# Swaps in a nanobody against a thioredoxin-like fold protein

The target was a bacterial thioredoxin-like fold domain-containing protein.

Target sequence: MKKIYIFGKPTCSVCKDAYNKIRYFKEKKDFNAEVIYFDMESVDGLTEGAYCEVFDIPTIIIFDEQKKELARWVKKPPISEEFLPYL

Starting nanobody, numbered sequentially along the chain: QLQLVESGGGLVQAGGSMRLSCAASGTDSGYIVGWHRQAPGKQRELVARIYLGRTYYDDSVKGRFTISRDNTKNTVYLQMNSLKVEDTAVYYCAAYVEDPSSPYRFYLYWGQGTQVTVSS

This is the structural model for those sequences.
């Protein structure tokens, strides 16, 4: 199963909008990917952000089934035409 | 204010061993992610990184160096074995930190470094 990582914070409205939009498209398109939000105010989010070399939020990353990075968007979340081709 | 304190450097003979330590202190201690080094006249290069049970080593040190973390002390260690003259460098630890003036940005914060000199 592919994974979509979304890195953000509760105070980041652009981050929340990106997360909600991608979840909306998952419900409508039923694409076979797990959508995971990482809160950079949490230890787990900060640690995964360090591992993924996230230096700005929002950051959205799509991984294939072998956890290989396929695409990354930094500061400007992708529109559906940009992210759906990887799913 | 975050401070990173490297220790354990010094002079050692080729073939010898040395252990470096990096401890974070301050109210926002940051997340120590590993070690880089810089030899005279060269760019700083990655040596080793550690994340929640995942490690990475540069090919030049793989099998000779071991990175580990003591989560109870927010301290990261670099055990260096079978040292070579080409390992001579200033070794810097790095922490992943949130920018205090821009909370949507993160960066690597560097220590002052500790000199490791390997003599033949």
């Amino acid at each position: 199963m592919k994974k979509i990582y979304i890195f953000g914070k509760p105070t980041c409205s652009v981050c929340k909008d990106a997360y909600n939009k991608i979840r909306y498209f998952k419900e409508k398109k039923d694409f076979n990917a797990e959508v995971i939000y990482f809160d950079m105010e949490s230890v787990d989010g900060l640690t995964e952000g360090a591992y993924c070399e996230v230096f700005d939020i929002p950051t959205i990353i799509i991984f294939d089934e072998q956890k290989k990075e396929l695409a990354r968007w930094v500061k400007k979340p992708p529109i559906s035409e940009e992210f759906l081709p990887y799913l | 204010q975050l401070q990173l304190v490297e220790s354990g450097g010094g002079l050692v003979q080729a073939g010898g061993s040395m252990r470096l330590s990096c401890a974070a202190s301050g109210t926002d201690s940051g997340y120590i992610v590993g070690w880089h080094r810089q030899a005279p006249g060269k760019q700083r290069e990655l040596v080793a990184r550690i994340y929640l049970g995942r490690t990475y080593y540069d090919d030049s040190v793989k099998g000779r160096f071991t990175i580990s973390r003591d989560n109870t002390k927010n301290t990261v260690y670099l055990q260096m074995n079978s040292l070579k003259v080409e390992d001579t460098a200033v070794y810097y630890c790095a922490a992943y930190v949130e920018d205090p003036s821009s909370p949507y940005r993160f960066y690597l914060y560097w220590g002052q470094g500790t000199q490791v000199t390997v003599s033949s």

Every structure and every effect on binding here came from computation, not experiment.

## Y to Q at position 96

We begin in the binder's CDR3, where Y96 became glutamine. The tyrosine had rested against target M40, L46, G49, A50, V54 and F55, and hydrogen-bonded to the V54 backbone. Set against the starting design, this variant was predicted to be a far weaker binder. It had no reliable pose and was dropped. A flexible polar side chain probably suited this greasy patch poorly.

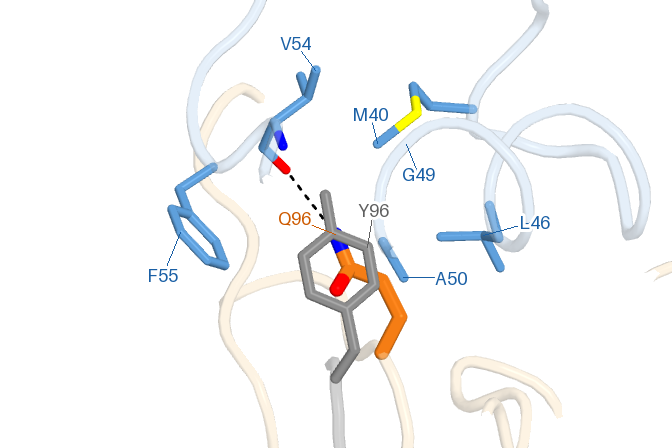
Y to Q at position 96, with the old side chain gray, the new one orange, and target residues including M40, L46 and F55 blue. Throughout, dashed lines are the polar contacts of just the one model drawn; the text follows the consensus of the predictions, so the two can differ.

## Y to H at position 96, P to R at position 103

Next, histidine replaced that same tyrosine, and arginine replaced CDR3's P103, whose backbone hydrogen-bonded to target K9. In summary, the prediction was a large setback. No trustworthy complex emerged, and neither swap was kept. Histidine's smaller, more polar ring may have fitted badly, but the two effects could not be separated.

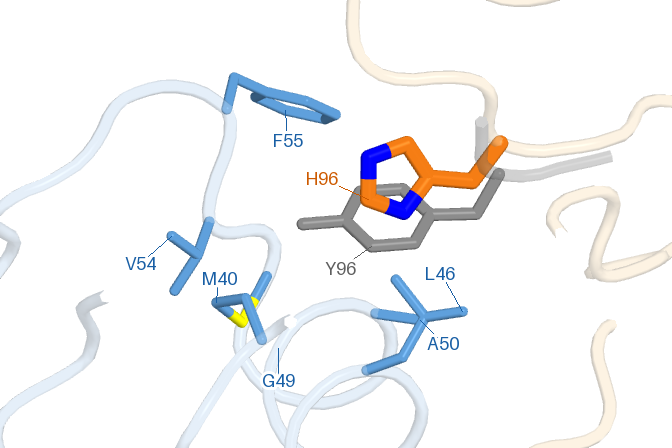
Y to H at position 96, overlaid on the earlier pose near target M40, L46 and F55.

## R to F at position 54

Over in CDR2, R54, which had no lasting target contact, became phenylalanine. Under this swap, predicted affinity hardly moved. The ring reached target V43, but that contact apparently added little, so the starting design stayed.

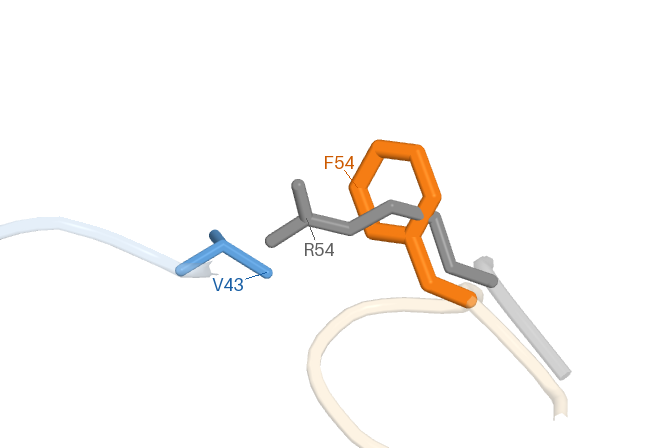
R to F at position 54 beside target V43, with the old binder overlaid on the new pose.

## Y to V at position 96

Back at the patch around target M40 and L46, the binder's Y96 became valine. Following this swap, the modelled complex was far less stable. The variant lacked a dependable pose and was set aside. Valine is hydrophobic but short, which suggested that reach and shape mattered too.

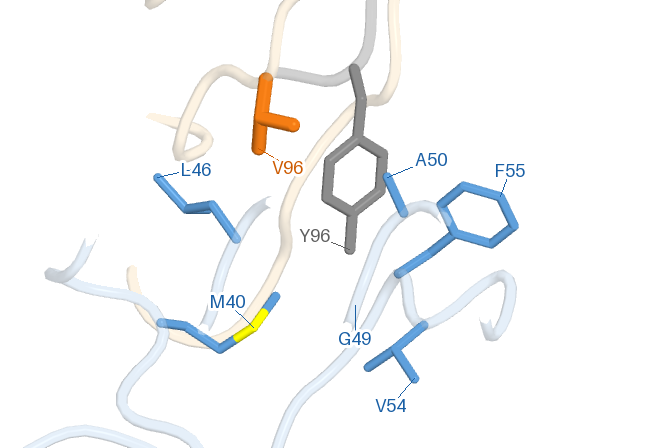
Y to V at position 96, with target M40, L46, V54 and F55.

## I to L at position 32

In CDR1, I32 made no consistent contact with the target and was swapped for its isomer. With leucine in place, the binder was predicted to bind better. L32 settled against target L46 and T47, and binder R49 gained a hydrogen bond to T47. Branching farther from the backbone may have helped the side chain fit this helix. This variant became the best design so far.

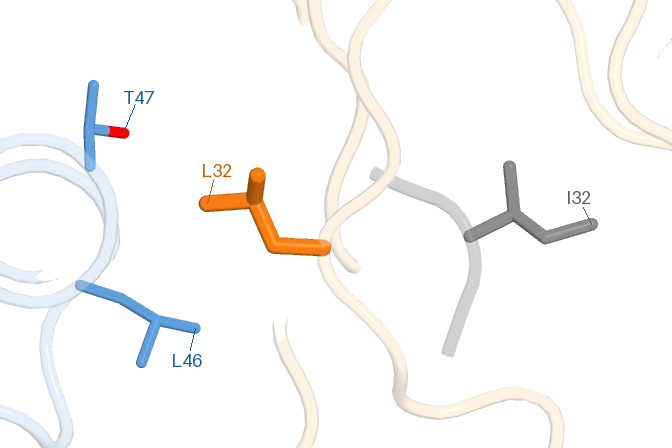
I to L at position 32 near target L46 and T47, with the old binder overlaid on the new pose.

## L to H at position 32, R to N at position 49

Histidine then replaced that leucine, which touched target L46 and T47, while asparagine replaced CDR2's R49, which leaned on T47 and hydrogen-bonded to it. The computation placed the pair below the best design so far. H32 still touched L46, and both new residues hydrogen-bonded to T47, but neither packed against it. That lost packing may have been the cost, though neither swap could be blamed alone. Both were discarded.

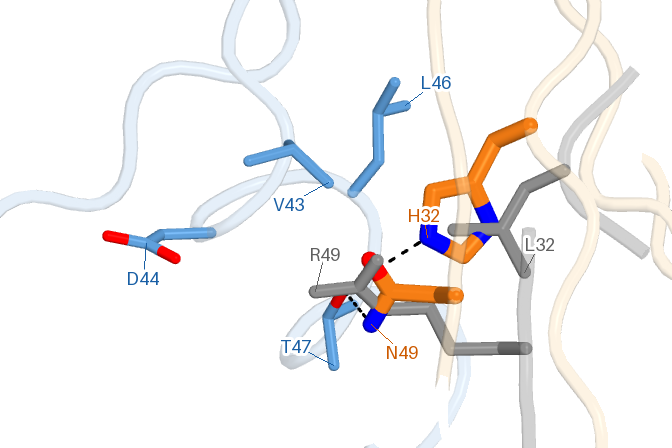
L to H at position 32 and R to N at position 49, with target V43, D44, L46 and T47.

## Y to D at position 104

Now consider CDR3's Y104, which became aspartate. It had lain against target K9, C12 and I57, hydrogen-bonding to the backbones of T11 and I57. Compared with the best design so far, the variant was a weaker binder in the prediction and was dropped. D104 held only the I57 contacts, and binder R49 lost its bond to target T47. Aspartate was probably too short to span the same surface.

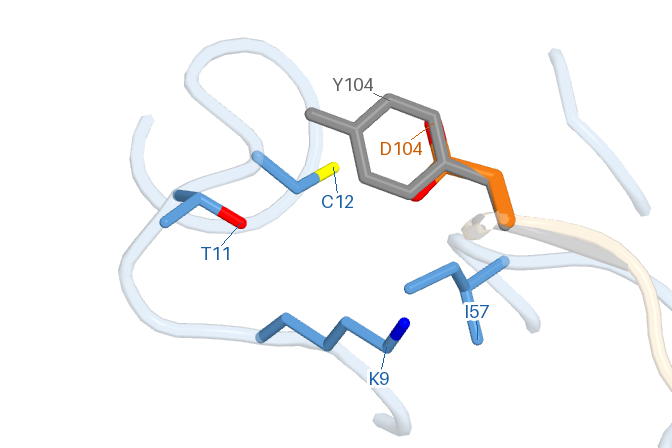
Y to D at position 104, with target K9, T11, C12 and I57.

## E to K at position 98

This swap reversed the charge of CDR3's E98, which formed a salt bridge with target K9. The computed verdict was a setback. K98 found no steady partner, and binder Y104 lost its hydrogen bond to the target's T11 backbone. Trading an attraction for a like charge was the likely cause, and E98 stayed.

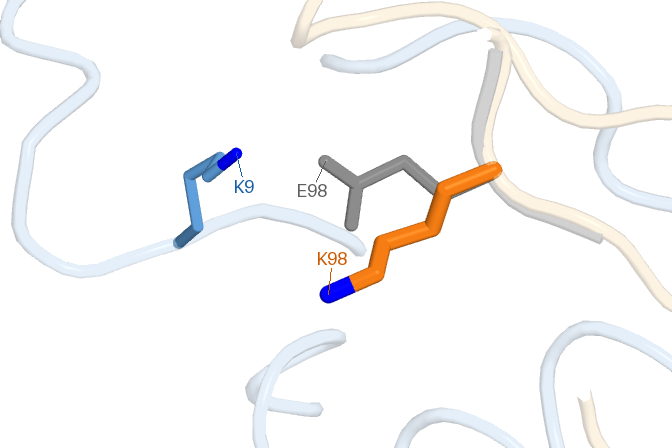
E to K at position 98, with target K9.

## R to A at position 54, Y to F at position 96

Here alanine replaced binder R54, which by now touched target V43. Phenylalanine also replaced Y96, removing the hydroxyl that bonded to the target's V54 backbone. Under these swaps, predicted affinity stayed about where it was, and neither was adopted. A54 still touched V43, while F96 covered target M40, L46, G49, A50 and F55 without the hydrogen bond. Unless the swaps offset each other, the ring mattered more than its hydroxyl.

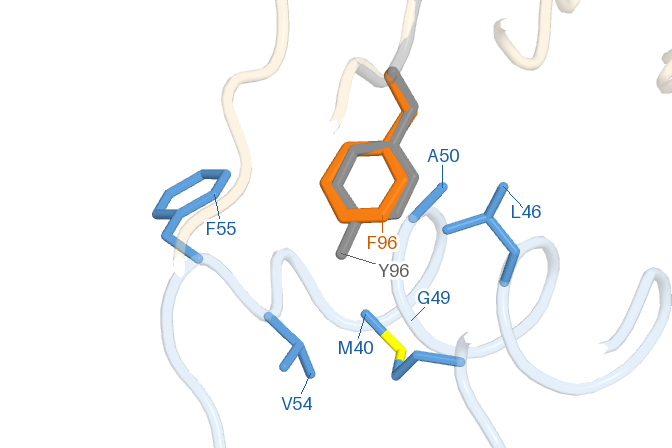
Y to F at position 96, with target M40, L46, V54 and F55.

## Y to I at position 96

Isoleucine came next for binder Y96, which sat against target M40, L46, G49, A50 and V54. After this swap, the complex was predicted to be much less stable. No convincing pose was found, and tyrosine remained. A branched hydrocarbon apparently could not stand in for a broad, flat ring.

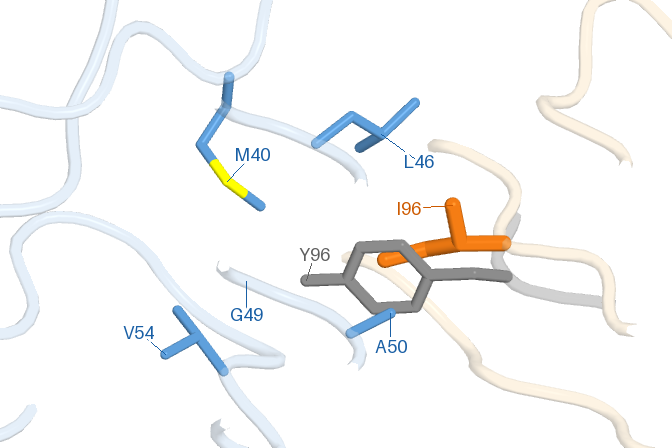
Y to I at position 96, with target M40, L46, A50 and V54.

## L to A at position 108

Farther along CDR3, L108 rested on target F55 and was trimmed to alanine. With that swap in place, the binder was expected to bind worse. A108 still touched F55, and binder Y96 gained contact with it, so the contacts alone did not explain the drop. Perhaps alanine buried less of the ring. Leucine was retained.

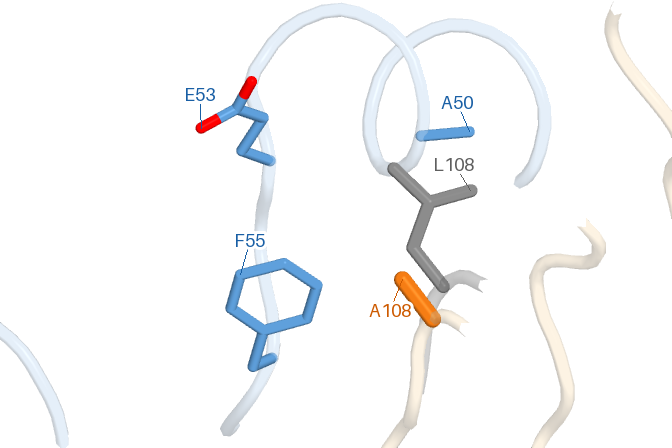
L to A at position 108, with target A50, E53 and F55.

## Y to N at position 96

Asparagine then took the place of binder Y96 on the patch around target M40 and L46. The prediction put this variant far below the best design so far. Its pose was too uncertain to interpret, and it was rejected. A small amide presumably left the hydrophobic surface poorly covered.

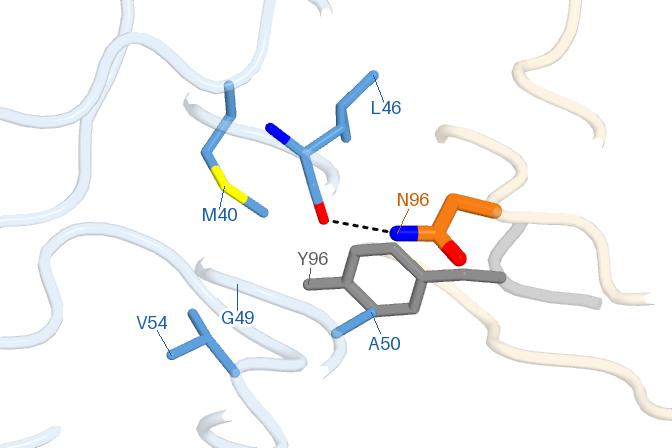
Y to N at position 96, with target M40, L46, A50 and V54.

## R to W at position 105

CDR3's R105 formed a salt bridge with target D56 while sitting near the like charge of target K75. The tryptophan variant, set against the best design so far, was modelled as a far weaker binder. It gave no reliable pose and was dropped. Losing the charge pair, adding a bulky ring, or both could have been responsible.

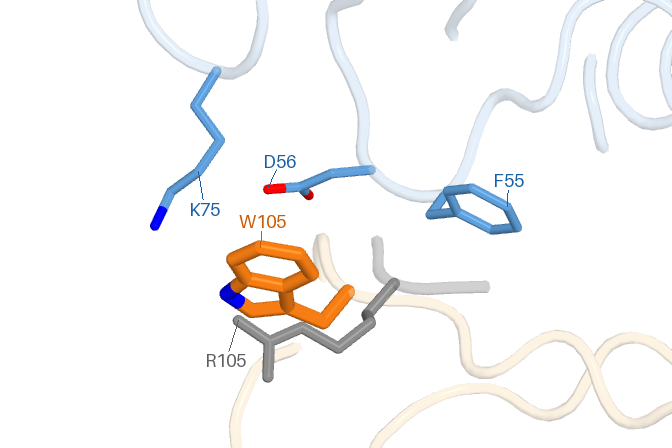
R to W at position 105, with target F55, D56 and K75.

## R to E at position 54, S to N at position 102

Glutamate replaced binder R54, which lay against target V43, and asparagine replaced CDR3's S102, which had no regular target contact. Taken together, the swaps were a predicted improvement. E54 only grazed V43, N102 found no steady partner, and binder R49 shifted its packing from target T47 to V43. These contacts offered no clear explanation, and neither swap could claim the credit. Both entered the best design so far.

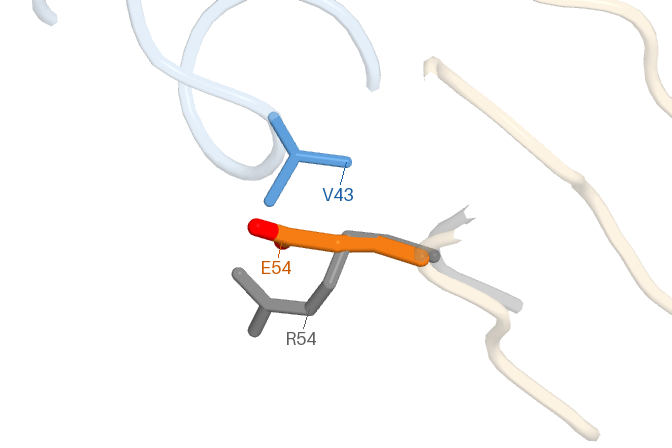
R to E at position 54, with target V43.

## F to M at position 106

Methionine replaced CDR3's F106, which nestled among target M40, L46, F55 and I57 and shared a backbone hydrogen bond with F55. Under this swap, computed affinity moved downward. M106 kept only the F55 contacts. Elsewhere, binder Y96 and Y104 gained hydrogen bonds, and E54 replaced R49 against target V43. Those changes apparently could not repay the ring's lost packing, so F106 stayed.

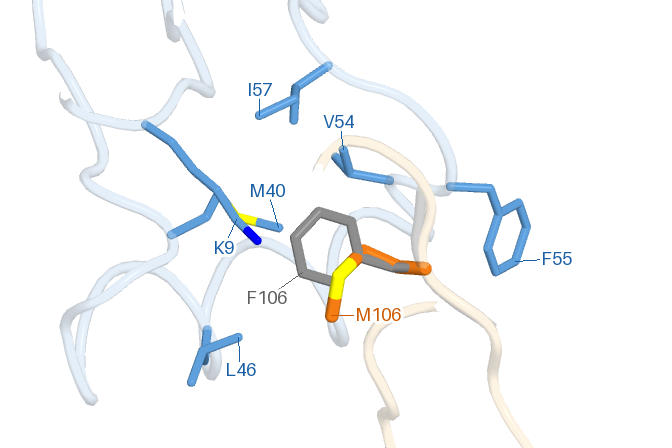
F to M at position 106, with target M40, L46, F55 and I57.

## R to K at position 105

We return to binder R105, paired with target D56 and close to target K75, this time swapped for lysine. The resulting complex was predicted to be about equally stable. K105 kept the salt bridge and no longer sat close to K75. Either positive side chain seemed to serve, and arginine was carried forward.

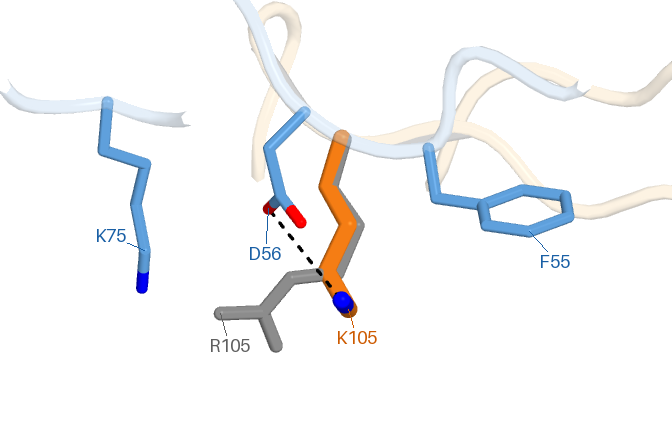
R to K at position 105, with target F55, D56 and K75.

## R to N at position 49

By this point, binder R49 touched target V43, formed a salt bridge with D44 and hydrogen-bonded to T47. With asparagine in its place, the binder was predicted to bind better and became the best design so far.

N49 kept only the T47 bond. Binder Y51 and E54 gained packing against target E41 and V43 respectively, while L32 lost target T47, Y104 lost K9 and F106 lost L46. The shorter side chain may have let CDR2 settle differently. The result also cast suspicion on histidine in the earlier pair at positions 32 and 49, although the surrounding design had changed.

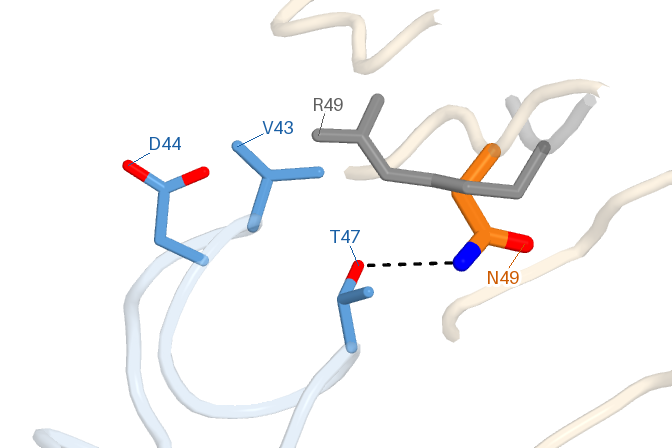
R to N at position 49, with target V43, D44 and T47.

## Y to V at position 51

Valine replaced CDR2's Y51, which stretched across target E41, S42, V43 and L46. The computation ranked this variant far below the best design so far, and it was discarded. V51 reached only V43 and L46, and binder N49 lost its bond to target T47. Added packing by binder L32, Y104 and L108 did not compensate, suggesting that tyrosine's reach was important.

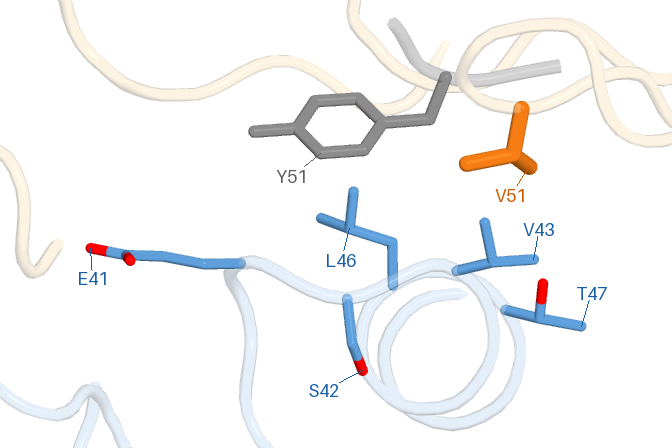
Y to V at position 51, with target E41, S42, V43, L46 and T47.

## P to A at position 103

Alanine replaced binder P103, whose backbone hydrogen-bonded to target K9. Beside the best design so far, this variant was predicted to be a roughly equivalent binder. A103 kept the bond, probably because it needed no particular side chain, and binder E54 gained one to the target's V43 backbone. Proline stayed.

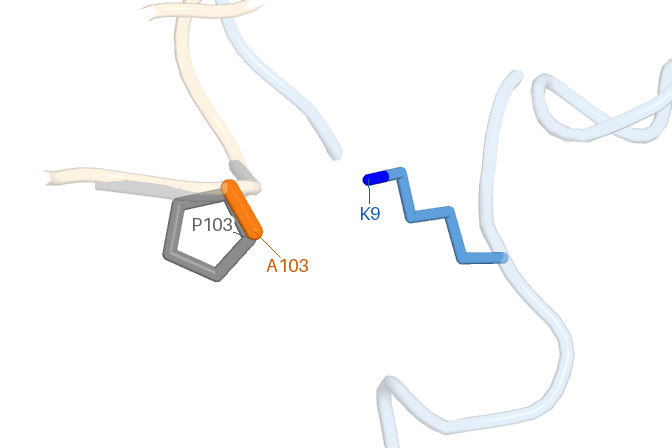
P to A at position 103, with target K9.

## The resulting design

The overall best was the variant made by the lone swap of R to N at position 49. It also carried I to L at position 32, R to E at position 54 and S to N at position 102. It was predicted to bind far better than the start, with a confidently modelled interface.

Final sequence: QLQLVESGGGLVQAGGSMRLSCAASGTDSGYLVGWHRQAPGKQRELVANIYLGETYYDDSVKGRFTISRDNTKNTVYLQMNSLKVEDTAVYYCAAYVEDPSNPYRFYLYWGQGTQVTVSS

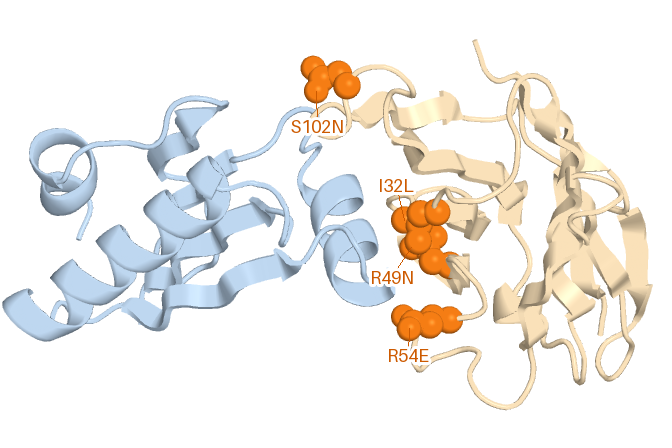
The whole final complex, with the target pale blue, the binder pale orange and the side chains that differ from the start as orange spheres.

## What this target wanted from a binder

So what should you take away? Above all, the predictions favored aromatic coverage. Binder position 96 needed a large ring over target M40, L46, G49 and A50: tyrosine, or apparently phenylalanine. Y51 did best across target E41, S42, V43 and L46, Y104 beside C12 and I57, and F106 among M40, F55 and I57.

They also favored complementary charges, with binder E98 facing target K9, and arginine or lysine at position 105 facing target D56. Along the target helix bearing L46 and T47, they preferred binder L32 for packing and a compact N49 for hydrogen bonding. Binder position 54 seemed permissive, and position 103 accepted alanine.

The swaps to avoid, by these predictions, were replacing those aromatic rings with smaller or nonaromatic side chains, reversing the charge at position 98, putting tryptophan at position 105 and trimming L108 to alanine.